# Interface edits in a minibinder against a Reinekea MarR family regulator

The target is a DNA-binding transcriptional regulator of the MarR family from Reinekea.

Target sequence: MKPDAVDKIVHQWQQEIPGLATDAMATLGRLKRCSVLYQPLLDAVFSRFELTSWEFDVLATLRRAGAPYSLTPTALFSALMVTSGTMTHRLKSLESRGWIIRESNAQDARQKRVRLTEAGFARIDKALPEHIANMEAMLQGLNRQQRAKLDEALTGLLAIFEQIHADSPGLSRGLSDKTHRL

Starting sequence of the 72-residue minibinder: GSEEIIRRMRGLRPFMPPDMKRVLDDFLLAVANGNVFDPIPITQEFIEDMLEILENDLREYLDKRRDELRNQ

Folding the sequences together gives this model.
């Protein structure tokens, strides 16, 4: 079997530092490489429906929330698979195209919910089957046992990373780091 | 500026429910590290929009909590 890009990186390190422990590097490196390679394949499908990956995730999240397909902005953001610092820009884009609407609460005009419009509903329902078929095609080279082992490993890894993020002492590390700001 | 707006966001954090804290923390991480997957830079306008959203949703949460406690 031909060496992959991660094998080449690991080989270079072992030549420069003989005996370097590279097993974790290889595993996490392949995870990262797979993520980089498959994202454009997703984006190719989403672009046929005039959606970015993030916009698809917004419509899909509202769709699976059930009628009336409406969430507060923070409930929506919390439910997204991938967060983005430009979330408000993406919402404005979807609203300008008529696929979501930001509705004021009748009891408090400052309370605005994000709701899927009829046009947005139709668009996600057209896009979703093609998205699913694309993901199935990506995995067709793996048999059932290989898929099950991969999913089990990824589930364990995800739980580890989610726990690490939950245990971080906030995202304000380096509170005593004022001397390094020079 | 943006630094003052971010300070206001952090001041709200102790009052937020867990899901809202996660949204804030993820946003602040994106501000600090840049947006690798999105060509649109995080501007002061985006930061102001996020503060408005957090304030409005937090107000709704706290008002609901106050009403629940009063009715117990």
């Amino acid at each position: 079997m031909k060496p992959d890009a991660v094998d080449k990186i690991v080989h270079q390190w072992q030549q420069e530092i003989p005996g370097l422990a590279t097993d974790a590097m290889a595993t996490l490196g392949r995870l990262k490489r797979c993520s980089v390679l498959y994202q454009p394949l997703l984006d190719a499908v989403f672009s046929r429906f005039e959606l970015t990956s993030w916009e698809f995730d917004v419509l899909a999240t509202l769709r699976r929330a059930g009628a009336p397909y409406s969430l507060t902005p923070t409930a929506l953001f919390s439910a997204l698979m991938v967060t983005s610092g430009t979330m408000t820009h993406r919402l404005k884009s979807l609203e300008s195209r008529g696929w979501i609407i930001r509705e004021s609460n009748a009891q408090d005009a400052r309370q605005k919910r994000v709701r899927l419009t009829e046009a947005g509903f139709a668009r996600i329902d057209k896009a979703l089957p093609e998205h699913i078929a694309n993901m199935e095609a990506m995995l067709q080279g793996l048999n059932r046992q290989q898929r099950a082992k991969l999913d089990e490993a990824l589930t364990g890894l995800l739980a580890i990373f989610e726990q690490i993020h939950a245990d971080s002492p906030g995202l304000s590390r380096g509170l005593s780091d004022k001397t390094h700001r020079l | 500026g943006s630094e003052e707006i971010i300070r206001r966001m952090r001041g709200l954090r102790p009052f937020m429910p867990p899901d809202m804290k996660r949204v804030l923390d993820d946003f602040l991480l994106a501000v600090a590290n840049g947006n690798v997957f999105d060509p649109i830079p995080i501007t002061q306008e985006f930061i102001e929009d996020m503060l408005e959203i957090l304030e409005n949703d937090l107000r709704e949460y706290l008002d609901k909590r106050r009403d629940e406690l009063r009715n117990q």

The site on the target comprises a helical patch (P73, T74, F77 and S78), a loop from T83 to T86, the following helix (T88, H89, R90 and K92), and a segment around R110 and Q111. The binder meets it with its second and third helices and the loop between them.

All structures and effects on binding described here are computed, and none is measured. Each design edits the best binder so far, called the template, and is compared with it.

## The helical face and its polar rim

In the first design, F27Y is predicted to lower binding sharply. Binder F27, in helix 2, rests against target G85, whereas the variant cannot be placed reliably on the target. Glycine lets a ring approach the backbone closely, so there may be no room for an added hydroxyl.

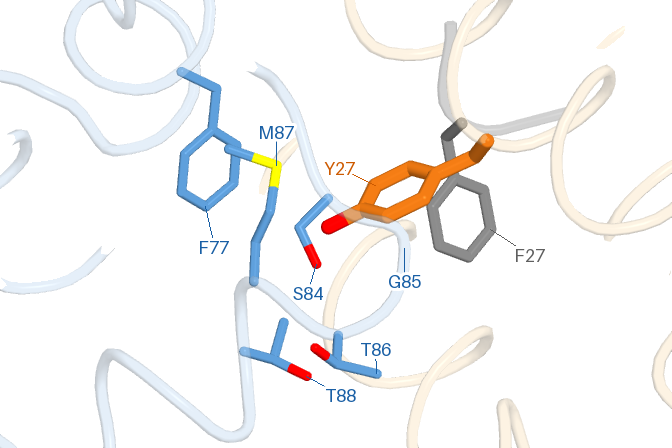
F27Y is overlaid on the template's pose near target F77, G85 and T86, with the old side chain gray, the new one orange and target residues blue. Throughout, dashed lines are the polar contacts of just the one model drawn; the text counts only contacts that most of the models share.

Modelled engagement of the target by the D57L variant wanes severely. Binder D57, in helix 3, hydrogen bonds to both the backbone and the side chain of target T74. A leucine side chain cannot make these bonds, which probably explains why no dependable complex emerges.

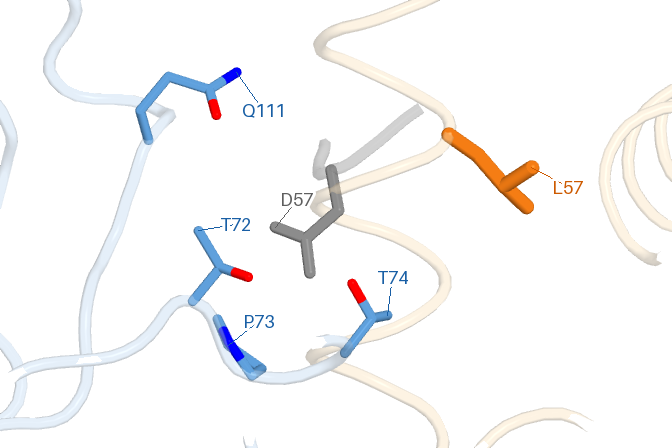
D57L is overlaid on the template's pose beside target T72, P73, T74 and Q111.

For the D25W and E45W variant, the computed strength of binding shrinks greatly. Binder D25 has no steady contact in the template, while binder E45 forms a salt bridge with target K92. The variant's placement is uncertain, and either the removed charges or the bulky rings could be responsible.

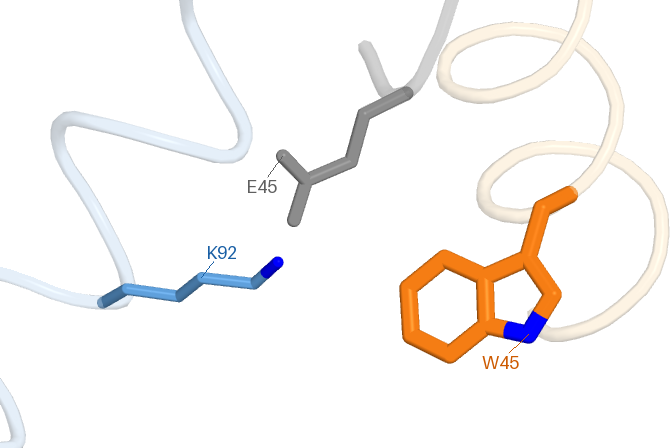
E45W is overlaid on the template's pose next to target K92.

In the M20Q and N56S variant, the predicted bond with the target is far weaker than in the template. Binder M20 ordinarily lies against target T74, and binder N56 hydrogen bonds to the backbone of target R110. Glutamine is more polar than methionine and serine is shorter than asparagine, but without a reliable structure neither edit can be singled out.

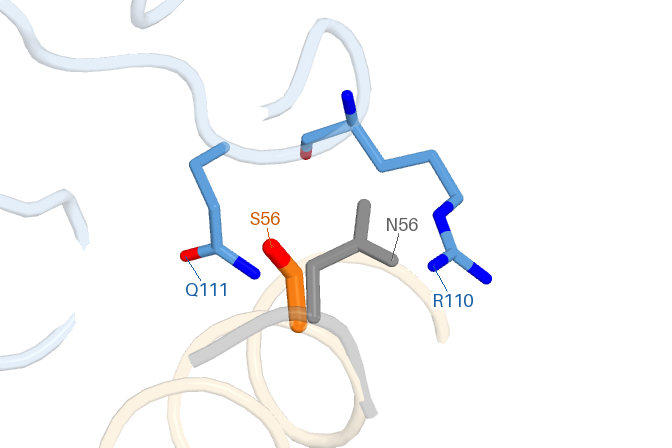
N56S is overlaid on the template's pose beside target R110 and Q111.

Predicted affinity for the M20L and E60N variant goes down steeply. Leucine puts a branched side chain where methionine meets target T74, and asparagine removes the charge with which binder E60, lying against target Q111, pairs with target R113. No convincing binding mode is found, and the cause could lie with either edit.

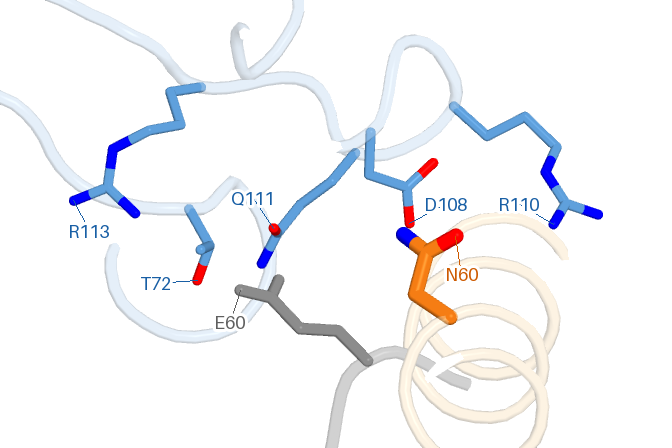
E60N is shown with target D108, R110, Q111 and R113.

## The connecting loop and neighbouring helices

Here I40E, made on the still unchanged starting design, raises predicted binding. Binder I40, in the connecting loop, touches target T86; glutamate keeps that contact and also reaches target H89. An acid plausibly suits this polar surface, close to target R90, better than a hydrocarbon does. This design becomes the template.

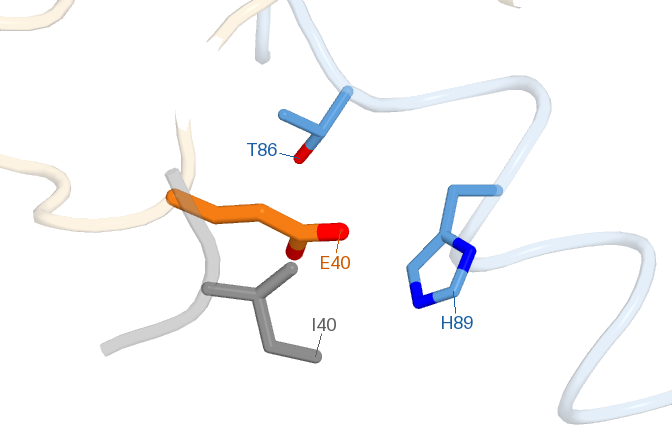
I40E is shown with target T86 and H89.

Engagement of the target by the F27Y and N56D variant is expected to wane. The tyrosine again alters the ring facing target G85, while aspartate removes the amide that may donate the hydrogen bond to the backbone of target R110. The complex is not reliably modelled. F27Y is unfavorable alone in the starting design, so the loss cannot be assigned to N56D.

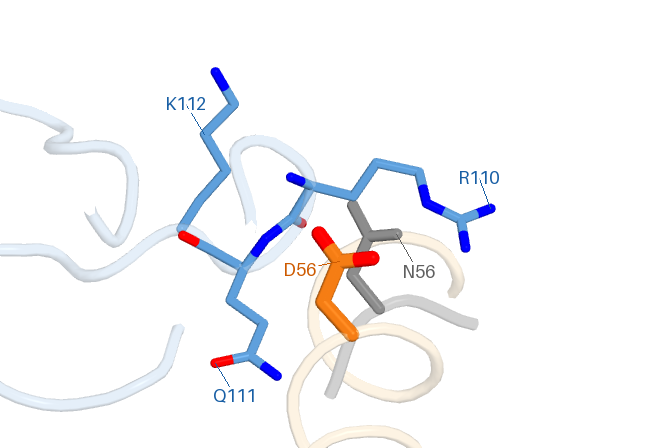
N56D is overlaid on the template's pose near target R110, Q111 and K112.

For the P39N and F46D variant, the predicted strength of binding grows substantially. Binder position 39, in the loop, makes no steady contact before or after. In helix 3, binder F46 lies against target T86 and H89, whereas aspartate retains only the threonine contact, and binder D38 loses its hydrogen bond to target T86. These contacts do not explain the gain. An acid may complement the nearby target R90 and K92, or removing proline may relax the loop. Both edits are carried forward.

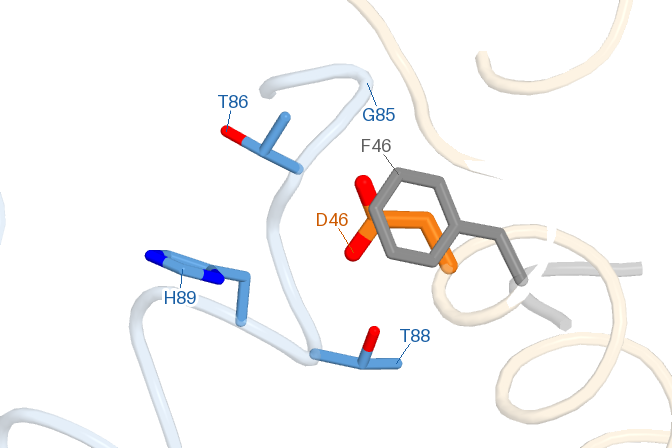
F46D is shown with target G85, T86, T88 and H89.

## Along the third helix

In the D57S variant, the modelled bond with the target is much weaker than in the template. Serine hydrogen bonds to target T74 and Q111 but lacks aspartate's bond to the backbone of target T74. Binder M20 and N56 also lose their packing against target T74 and R110, respectively, and binder E60 trades its salt bridge with target R113 for a hydrogen bond to target Q111. The carboxylate appears to hold this whole region in place.

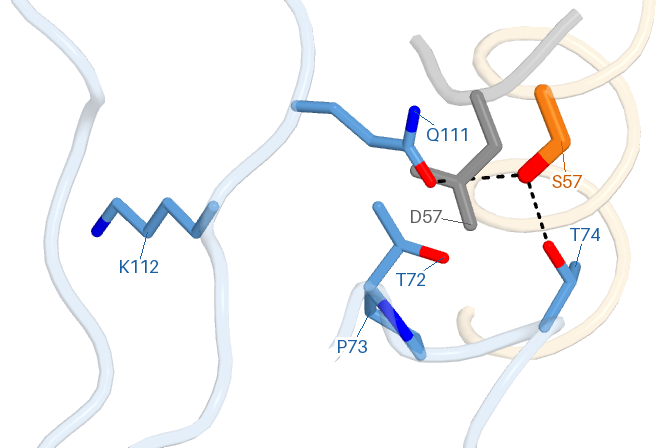
D57S is shown with target P73, T74, Q111 and K112.

Predicted affinity for the L54V and D57P variant falls a long way. Binder L54 only grazes target T74 in the template, and the variant has no well-defined bound position. Proline removes the hydrogen-bonding side chain and may distort helix 3, making it the likelier cause, although valine could contribute.

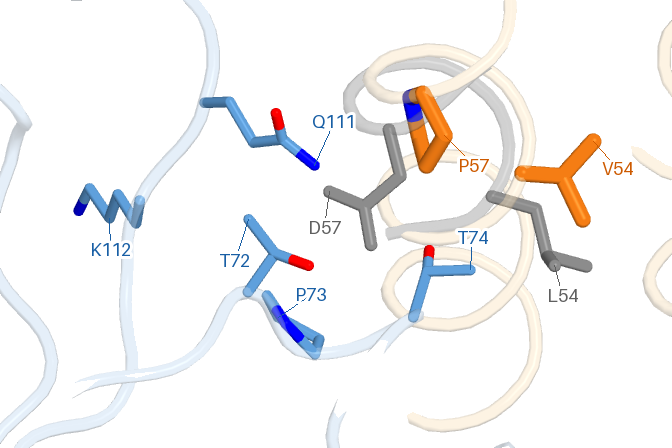
D57P and L54V are shown with target P73, T74 and Q111.

Here D46Q lowers computed binding. Binder D46 sits against target T86, whereas glutamine only brushes target G85, T86, T88 and H89. A new hydrogen bond from binder R22 to target S78 and contact between binder I53 and target T88 do not compensate. This lone edit suggests that aspartate's charge, its shorter length or both matter here.

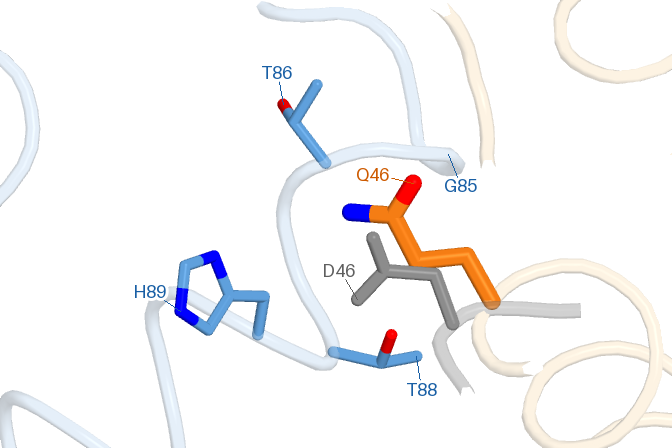
D46Q is shown with target G85, T86, T88 and H89.

Predicted engagement of the target by the F37E and E60A variant intensifies. Binder position 37, in the loop, has no lasting contact with either side chain. Alanine gives up the salt bridge with target R113 and only skims target D108 and Q111, so the contacts do not account for the improvement. A more acidic loop might help at a distance, but the edits are not separated. Both enter the template.

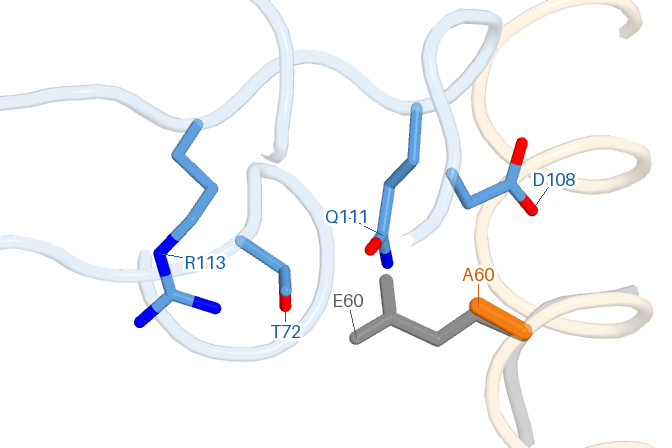
E60A is shown with target T72, D108, Q111 and R113.

## Charged contacts of the loop and third helix

For the D49R and R59Y variant, the expected strength of binding shrinks. Arginine at binder position 49 still touches target T88, but it replaces a salt bridge to target K92 with a like charge, and binder E45 loses its bridge to the same lysine. Tyrosine drops the salt bridge from binder R59 to target D108 and scarcely reaches target R110, which now pairs with binder D63. Poorer charge matching around the lysine is a plausible cause, though either edit may contribute.

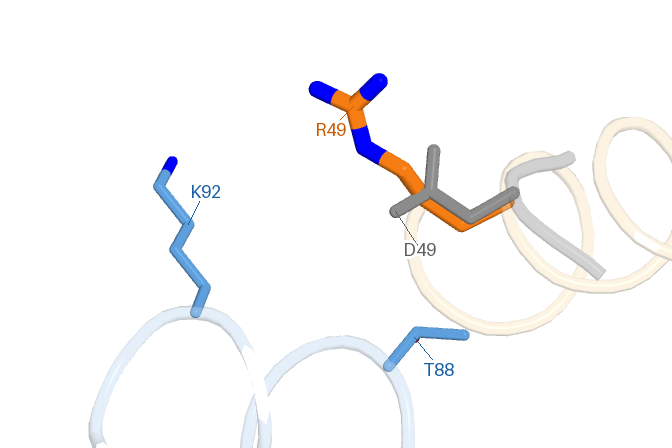
D49R is shown with target T88 and K92.

In the E40D and E45D variant, the computed bond with the target is about as strong as in the template. In this template, binder E40 hydrogen bonds to target T86 and forms a salt bridge with target R90; aspartate instead hydrogen bonds to target T86 and H89. Binder D45 loses touch with target K92, while binder D46 gains hydrogen bonds to target T88 and H89. The gains and losses seem to cancel, and the template is kept.

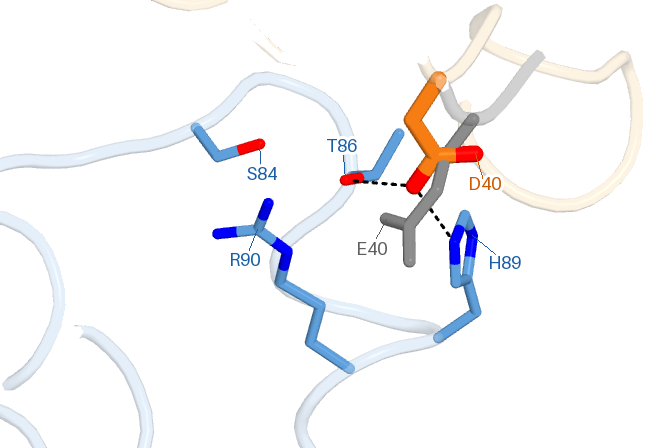
E40D is shown with target S84, T86, H89 and R90.

Predicted affinity for the E40I and D46H variant goes down. Isoleucine forfeits glutamate's bonds to target T86 and R90, while histidine keeps the contact with target T86 and adds target H89. Salt bridges from binder E45 to target K92 and from binder R59 to target D108 also disappear, although other contacts form, including binder V31 with target L182. The result fits a preference for acids in this region without isolating either position.

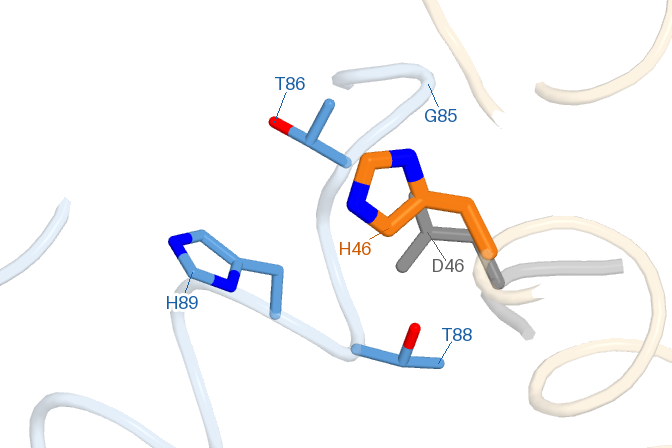
D46H is shown with target G85, T86, T88 and H89.

Here D57T is predicted to lower binding greatly. Threonine still touches target T74 but makes none of aspartate's hydrogen bonds to that residue or to target Q111, and binder R59 parts from target D108 and R110. As with serine, a hydroxyl seems unable to stand in for the carboxylate.

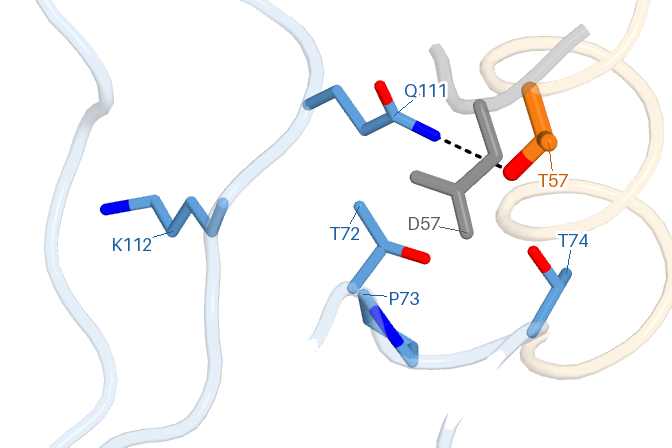
D57T is shown with target P73, T74, Q111 and K112.

## The interface as a whole

The best design carries F37E, P39N, I40E, F46D and E60A. It is predicted to bind far better than the starting design, and its interface is modelled with confidence.

Final sequence: GSEEIIRRMRGLRPFMPPDMKRVLDDFLLAVANGNVEDNEPITQEDIEDMLEILENDLRAYLDKRRDELRNQ

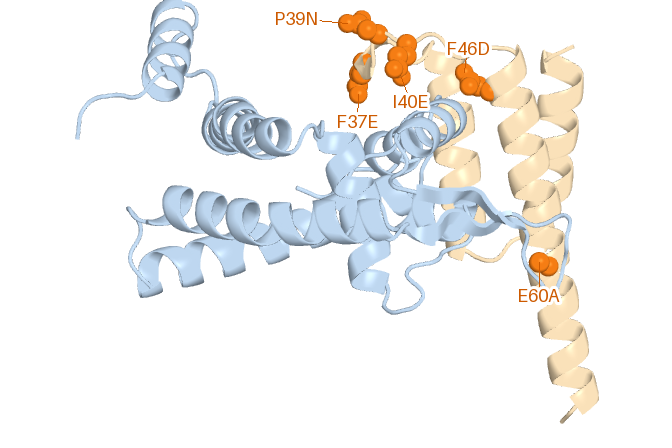
The final complex is shown with the target pale blue, the binder pale orange and side chains that differ from the start as orange spheres.

The predictions most consistently favor aspartate at binder position 57, bonded to the backbone and side chain of target T74. Leucine, serine and threonine are each very costly there, as is the design containing proline. They also favor phenylalanine over tyrosine at binder position 27, against target G85. Binder V23, M50 and I53 provide hydrophobic cover for target F77 but are never varied, and binder M20 and N56 are changed only in paired edits, all unfavorable.

Opposite target T86 through K92, the predictions favor an acidic binder surface: glutamate or possibly aspartate at position 40, aspartate at 46, and probably the existing acids at 45 and 49. Designs that put hydrophobic, bulky or positive side chains at these positions fare worse, so such choices are best avoided. Individual salt bridges can be expendable, as the one to target R113 is in the best design, and additional contacts do not by themselves bring stronger predicted binding.